# Nanobody mutations against a chemoreceptor zinc-binding protein

The target was a chemoreceptor zinc-binding domain-containing protein from a mine drainage metagenome.

Target sequence: MINKKLALHSVLKAKASHLKWLSYAQGMVDGIDCPLDSIPIQSTECEFGKWYYGEGREMLAELVLFHALEPPHEILHSLYKKIYELVQQRQMDEARKHMPGFLEVSRNLLETISFLEQEIDSFPPNH

Starting nanobody, numbered sequentially: QVQLVESGGGLVQPGRSLRLSCAASGYELSRFGFAWYRQAPGKQRELVASIFRSGLTFYADSVKGRFTISRDNGKNTVYLQMNSLKPEDTAVYYCNVPEGNYWGQGTQVTVSS

Here is the predicted structure of the unmutated complex.
Amino acid sequence: MINKKLALHSVLKAKASHLKWLSYAQGMVDGIDCPLDSIPIQSTECEFGKWYYGEGREMLAELVLFHALEPPHEILHSLYKKIYELVQQRQMDEARKHMPGFLEVSRNLLETISFLEQEIDSFPPNH
Amino acid sequence: QVQLVESGGGLVQPGRSLRLSCAASGYELSRFGFAWYRQAPGKQRELVASIFRSGLTFYADSVKGRFTISRDNGKNTVYLQMNSLKPEDTAVYYCNVPEGNYWGQGTQVTVSS
Repeated sequence: MINKKLALHSVLKAKASHLKWLSYAQGMVDGIDCPLDSIPIQSTECEFGKWYYGEGREMLAELVLFHALEPPHEILHSLYKKIYELVQQRQMDEARKHMPGFLEVSRNLLETISFLEQEIDSFPPNH
Repeated sequence: QVQLVESGGGLVQPGRSLRLSCAASGYELSRFGFAWYRQAPGKQRELVASIFRSGLTFYADSVKGRFTISRDNGKNTVYLQMNSLKPEDTAVYYCNVPEGNYWGQGTQVTVSS
């Protein structure tokens, strides 16, 4: 059973968590000092991932578009791992070359979130 | 500013086909994903089909195998090909851009003998 208002609220929180994670990752590549523990490499350890495999799954697993979130999220963390390794090797110029593709996958995740928000918004108030 | 205009609805007999069009203006279609929704009398609006910027598509179970969403970026238009129409497909069909929450005015599809 999907509570429309609660589900939309949780998706918005997960989206905000992703945007925060993304902002820190961009900062790392731009040479801004940030704690690496704030930018987990593992997809299950970021706040978006914790939501996706926890509360989000419990509320939204019946929705096809919820499952569409997983591939872009996994690809995003795979790309982040490559960028992270380049930064640790002090290959900053090479890390920056990967950023356009990284940001495009983030855009794919955000696109999928927008589709999911619209699907949830179409539910009746008591659904 | 995005404007979406649906067309192609009408009255058709069961088993026949219709193609809906959604003309977009104010924005380049290739930069967005699109969805078709429908709303039957007395029912809530429901997702019919989605097409992502990548071209990946998703369909509601009730229309899978019968309906096809597509786009033509050269004509700035999104389509919904509806085959093997059934009376339960009767609804107002809406074009939607989820990013930005844009909606068209809808086009009526009626499937009846």

All structures and effects on binding here came from computation, so they are plausible estimates rather than measurements.

## Step 1: Gly100 to Ser

This CDR3 mutation was predicted to be tolerated, with no real gain. Neither glycine nor serine touched the target steadily, so the added hydroxyl apparently had no partner. The starting sequence remained the working design.

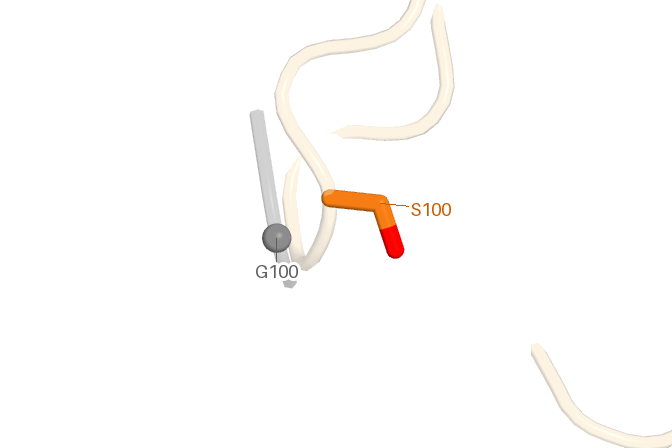
Gly100 to Ser, with no target residue near enough to draw; close-ups show old side chains gray, new ones orange and target residues blue. Dashes in these pictures mark polar contacts in a single prediction; a bond that most other predictions lack is treated as absent in the text.

## Step 2: Glu99 to Gly

Removing this CDR3 side chain was predicted to be severely damaging. Glu99 had formed a salt bridge with target Arg107 and packed against the like-charged Glu111. Glycine could offer neither contact and may have loosened the loop. The variant had no reliable placement and was dropped.

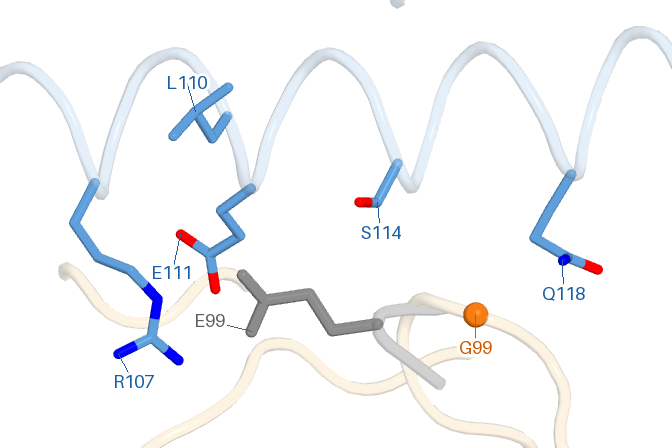
Glu99 to Gly, overlaid on the earlier pose near target Arg107, Glu111 and Ser114.

## Step 3: Phe58 to Ile

Isoleucine at this CDR2 position was predicted to be advantageous, and it entered the working design. Phenylalanine had rested on target Val64, Leu65 and Ala68, whereas isoleucine met only the first two. A compact, branched side chain may have fitted this nonpolar helical patch better than a ring.

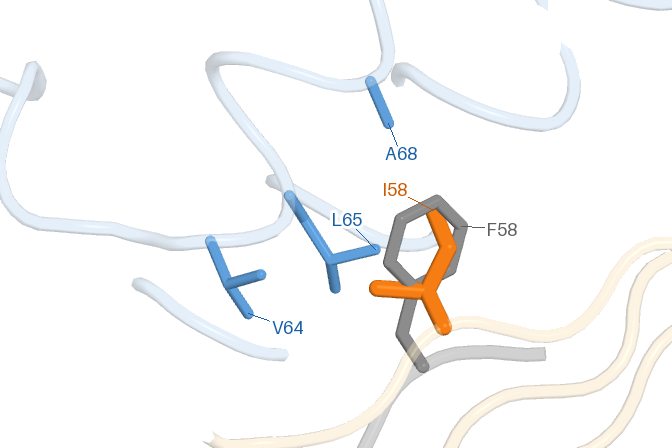
Phe58 to Ile beside target Val64, Leu65 and Ala68.

## Step 4: Gly33 to Ile, Phe34 to Tyr, Asn101 to Asp

Together these were predicted to be highly damaging and were discarded. In CDR1, Gly33 had grazed target Glu111 and Phe115, and Phe34 had grazed Phe115. In CDR3, Asn101 had hydrogen-bonded to target Gln118. The variant's position was uncertain, but isoleucine may have needed room that glycine left free.

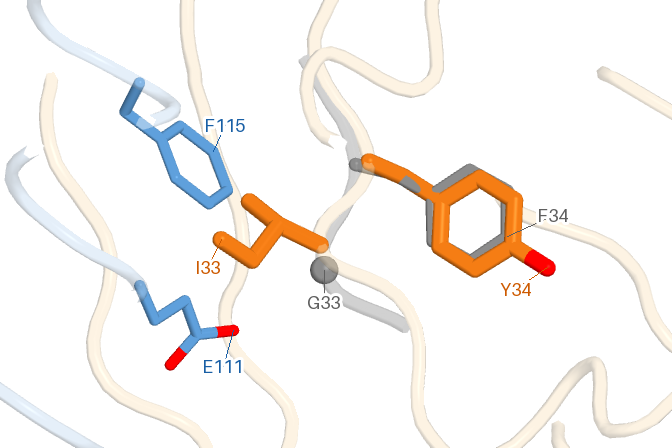
Gly33 to Ile and Phe34 to Tyr, overlaid on the earlier pose near target Glu111 and Phe115.

## Step 5: Glu99 to Tyr

Tyrosine was predicted to be very damaging, gave no trustworthy complex and was not kept. In the working design, Glu99 now only brushed target Glu111 and Ser114, so its contacts did not explain the size of the loss.

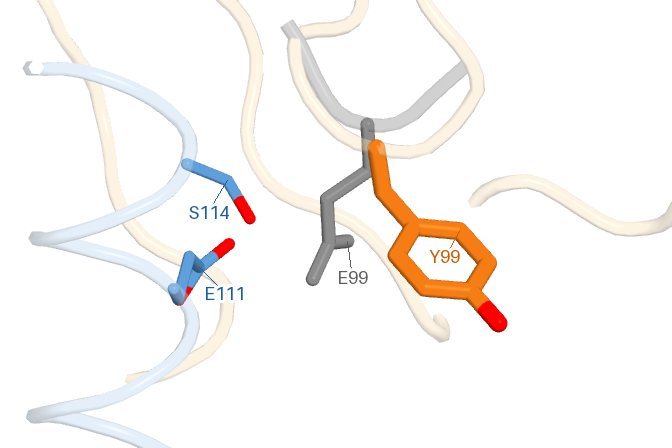
Glu99 to Tyr near target Glu111 and Ser114.

## Step 6: Gly33 to Asp, Arg53 to Glu, Tyr59 to Arg

This set was predicted to be severely damaging and was rejected. Arg53, in CDR2, had made a salt bridge and a backbone hydrogen bond with target Glu111, while Tyr59 had only skimmed Val64. No dependable arrangement emerged, possibly because the new acids at 33 and 53 repelled Glu111.

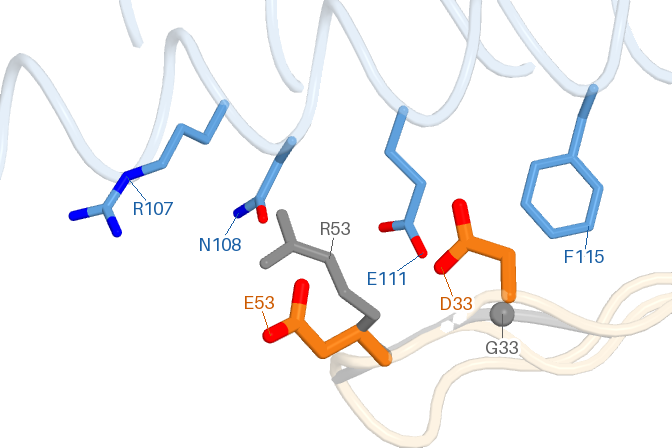
Arg53 to Glu and Gly33 to Asp, overlaid on the earlier pose near target Arg107 and Glu111.

## Step 7: Arg53 to Tyr, Tyr59 to Leu, Pro98 to Ser

The combination was predicted to be damaging and was set aside. Tyr53 kept the backbone bond to target Glu111 and leaned on Arg107, but the salt bridge disappeared. Leu59 stayed peripheral. In CDR3, Pro98 had packed against target Ser114, Phe115 and Gln118; serine instead lay against Glu111 and Phe115, with a backbone hydrogen bond to Ser114.

The binder's Ala35 gained packing on Phe115, and its framework Tyr37 traded hydrogen bonds to the Gln118 and Glu119 backbone for bonds to the Phe115 backbone and Gln118. Losing a side-chain partner for Glu111, or proline's rigidity, may have outweighed the new contacts.

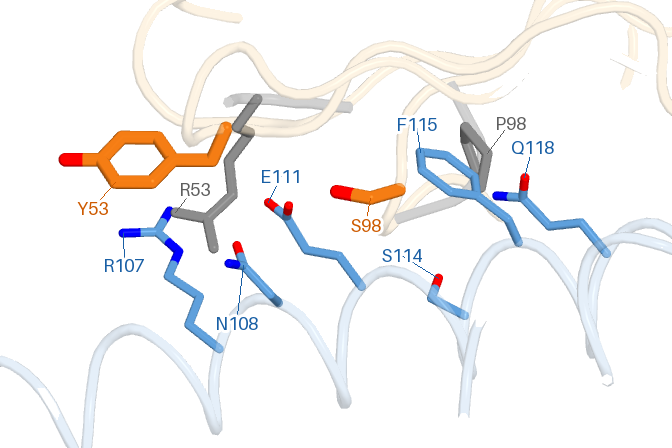
Arg53 to Tyr and Pro98 to Ser near target Arg107, Glu111, Ser114 and Phe115.

## Step 8: Gly33 to Asn, Phe52 to Glu, Ile58 to Leu

A strongly damaging effect was predicted, and none of these was retained. Phe52, in CDR2, had covered target Leu65, Glu111, Thr112 and Phe115, with Ile58 on Val64 and Leu65. The variant could not be placed with confidence. Burying an acid against a largely nonpolar surface, beside Glu111, was one plausible cause.

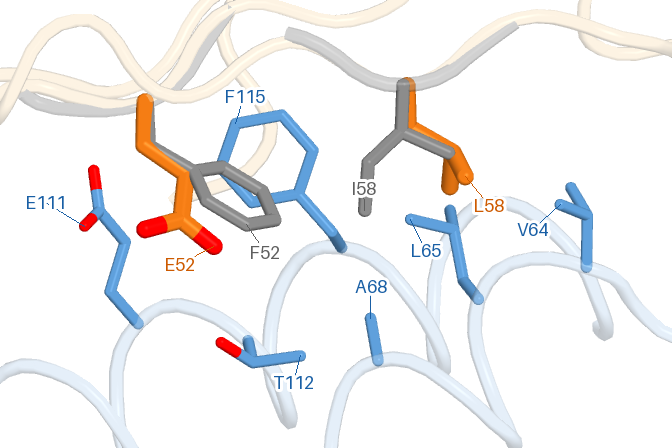
Phe52 to Glu and Ile58 to Leu, overlaid on the earlier pose near target Val64, Leu65, Glu111 and Phe115.

## Step 9: Phe34 to Ile, Tyr59 to Phe, Asn96 to Val

These mutations were predicted to be damaging and were left out. Before and after, the three positions only grazed target Phe115, Val64 and Gln118, respectively. The binder's Ala35 even gained packing on Phe115, so the contacts did not account for the decline.

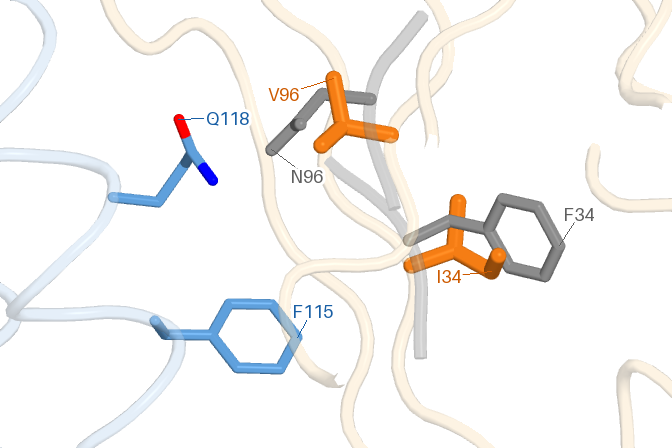
Asn96 to Val and Phe34 to Ile near target Gln118 and Phe115.

## Step 10: Arg31 to Asn, Ile58 to Val, Pro98 to Val

The trio was predicted to be very damaging and was abandoned. Arg31, in CDR1, had no steady contact to lose. The binding geometry was unresolved, but valine may have reached less well from 58 toward target Val64 and Leu65, or held CDR3 less firmly against Phe115 than proline had.

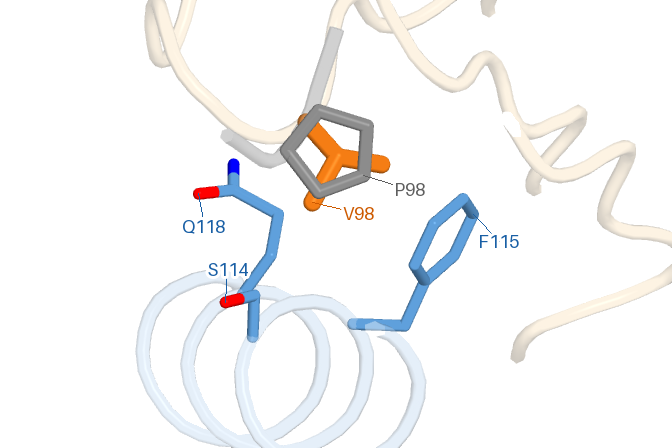
Pro98 to Val beside target Ser114, Phe115 and Gln118.

## Step 11: Ala35 to Leu, Phe52 to Tyr, Arg53 to Lys

The prediction was severely damaging, leaving the working design unchanged. No credible complex appeared, although lysine preserved the positive charge facing target Glu111. Leucine may have crowded target Phe115, which Ala35 had just touched, or tyrosine's hydroxyl may have suited the surface under Phe52 poorly.

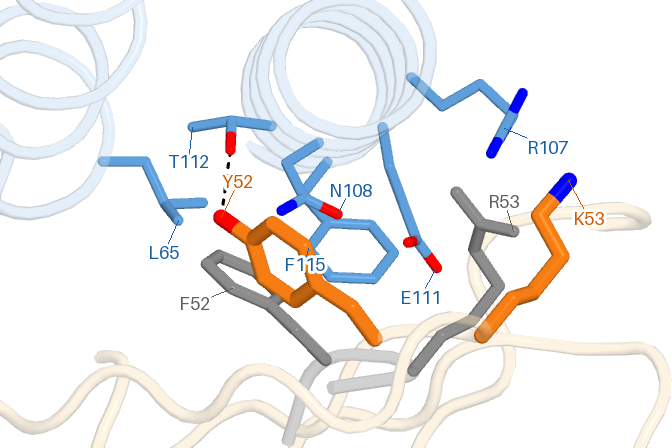
Phe52 to Tyr and Arg53 to Lys near target Leu65, Glu111 and Phe115.

## Step 12: Phe52 to Asp, Tyr59 to Arg, Pro98 to Arg

These three were predicted to be highly damaging and went no further. Phe52 and Pro98 had both packed against target Phe115, while Tyr59 sat at the margin. The variant's orientation was unreliable, perhaps because charges had replaced nonpolar cover around that ring.

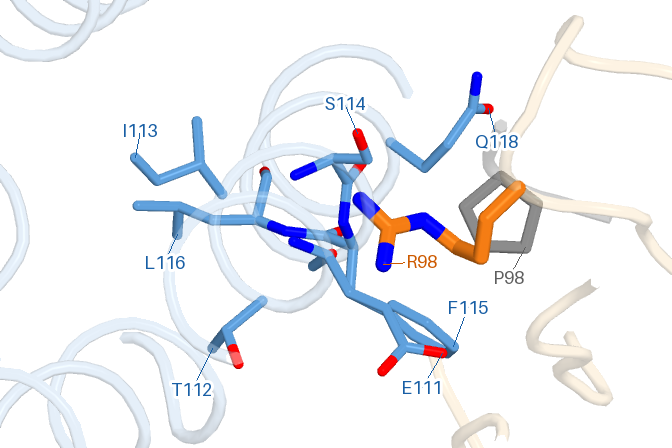
Pro98 to Arg, overlaid on the earlier pose near target Ser114, Phe115 and Gln118.

## Step 13: Glu99 to Gly

Now alongside Ile58, glycine was again predicted to be severely damaging, with no convincing placement, and Glu99 stayed. Its faint contacts with target Glu111 and Ser114 explained little. Since tyrosine had also fared badly, glutamate may have supported the shape of CDR3.

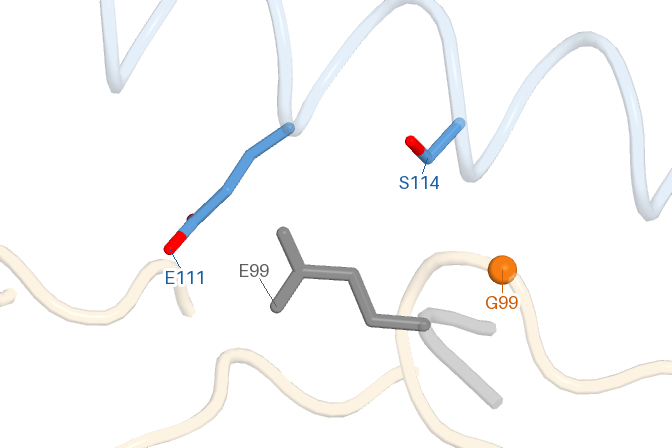
Glu99 to Gly near target Glu111 and Ser114.

## Step 14: Phe32 to Arg, Glu99 to Thr, Asn101 to Thr

This group was predicted to be strongly damaging and was not adopted. Phe32, in CDR1, had brushed target Glu111, and Asn101 had bonded to Gln118. The new contacts were uncertain. The result resembled the other Glu99 replacements, though no single mutation could be blamed.

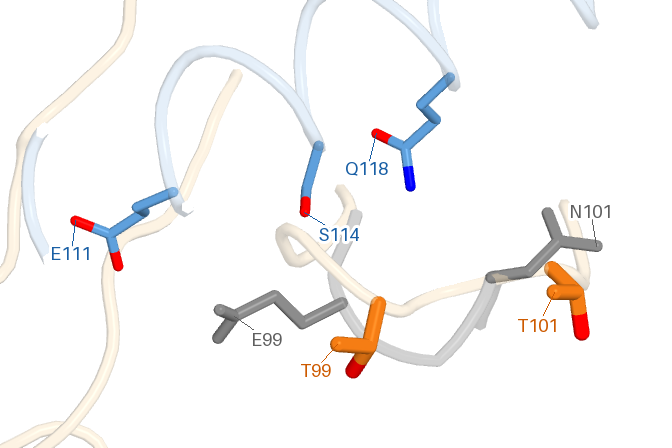
Glu99 to Thr and Asn101 to Thr near target Glu111, Ser114 and Gln118.

## Step 15: Phe52 to Leu, Arg53 to Ser, Asn101 to Arg

Together these were predicted to be advantageous, and all three joined the working design. Leu52 kept the packing on target Glu111 and Phe115, exchanging Leu65 and Thr112 for Asn108. Ser53 retained the backbone bond to Glu111 and replaced the salt bridge with a hydrogen bond. Arg101 gave up the hydrogen bond to target Gln118, lay against it instead and formed a salt bridge with Asp121.

Elsewhere in the binder, Ser54 bonded to target Asn108 and Leu47 reached Val64. Tyr37 left Gln118 and the Glu119 backbone to bond with the Glu119 side chain. Smaller CDR2 residues may have let that loop settle closer while arginine added a charge pair, but their contributions were not separated.

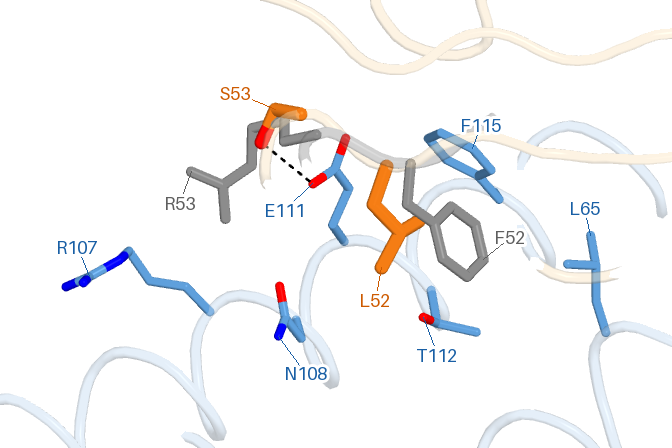
Phe52 to Leu and Arg53 to Ser near target Asn108, Glu111 and Phe115.

## Step 16: Ser50 to Met, Ser53 to Tyr, Ile58 to Ala

A severely damaging effect was predicted, so the set was dropped. In CDR2, Ser50 had packed on target Phe115, Ser53 had bonded to Glu111, and Ile58 had by now shifted onto Leu65 and Ala68. The variant lacked a dependable fit. Methionine and tyrosine may have been too bulky, and alanine too short.

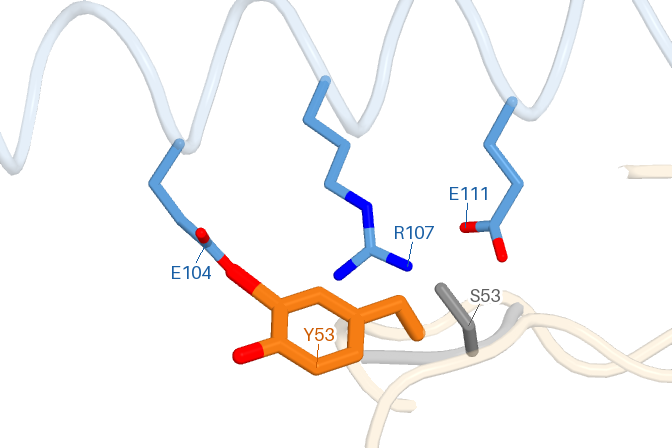
Ser53 to Tyr near target Glu104, Arg107 and Glu111.

## The resulting design

The best design came from step 15 and carried Phe52 to Leu, Arg53 to Ser, Phe58 to Ile and Asn101 to Arg. It was predicted to be far better than the start, with a confidently modelled interface.

Final sequence: QVQLVESGGGLVQPGRSLRLSCAASGYELSRFGFAWYRQAPGKQRELVASILSSGLTIYADSVKGRFTISRDNGKNTVYLQMNSLKPEDTAVYYCNVPEGRYWGQGTQVTVSS

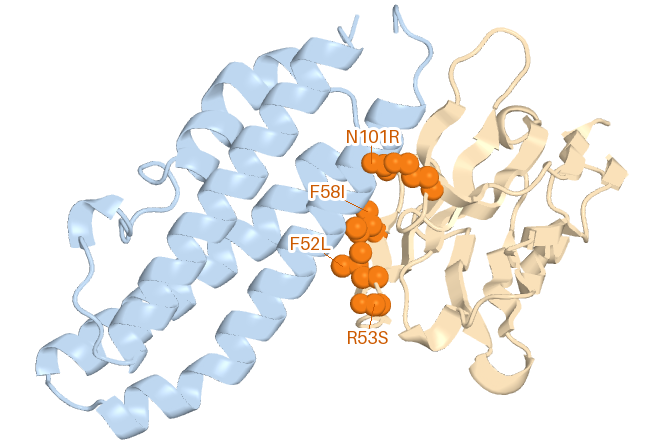
The final complex, with the target pale blue, the binder pale orange and the mutated side chains as orange spheres.

## What the predictions favored

The predictions favored nonpolar cover on the target's helices: the binder's Leu47 and Ile58 over Val64, Leu65 and Ala68, and Leu52 and Pro98 against Phe115, with a small Ser50 alongside. Only the preference for isoleucine over phenylalanine at 58 was an isolated gain.

Polar partners surrounded this core. The binder's Gly33 backbone and Ser53 bonded to target Glu111, Ser54 to Asn108, Tyr37 to Glu119, Gln44 to His127, and Asn96 and Trp103 to Gln118. Arg101 supplied a long, positive side chain for target Asp121.

The predictions argued against replacing the binder's Glu99, despite its sparse contacts. More tentatively, because these were tested only in combinations, they disfavored acids at 52 or 53, tyrosine at 53, larger residues at 33, 35 or 50, shorter ones at 58, and the loss of Pro98.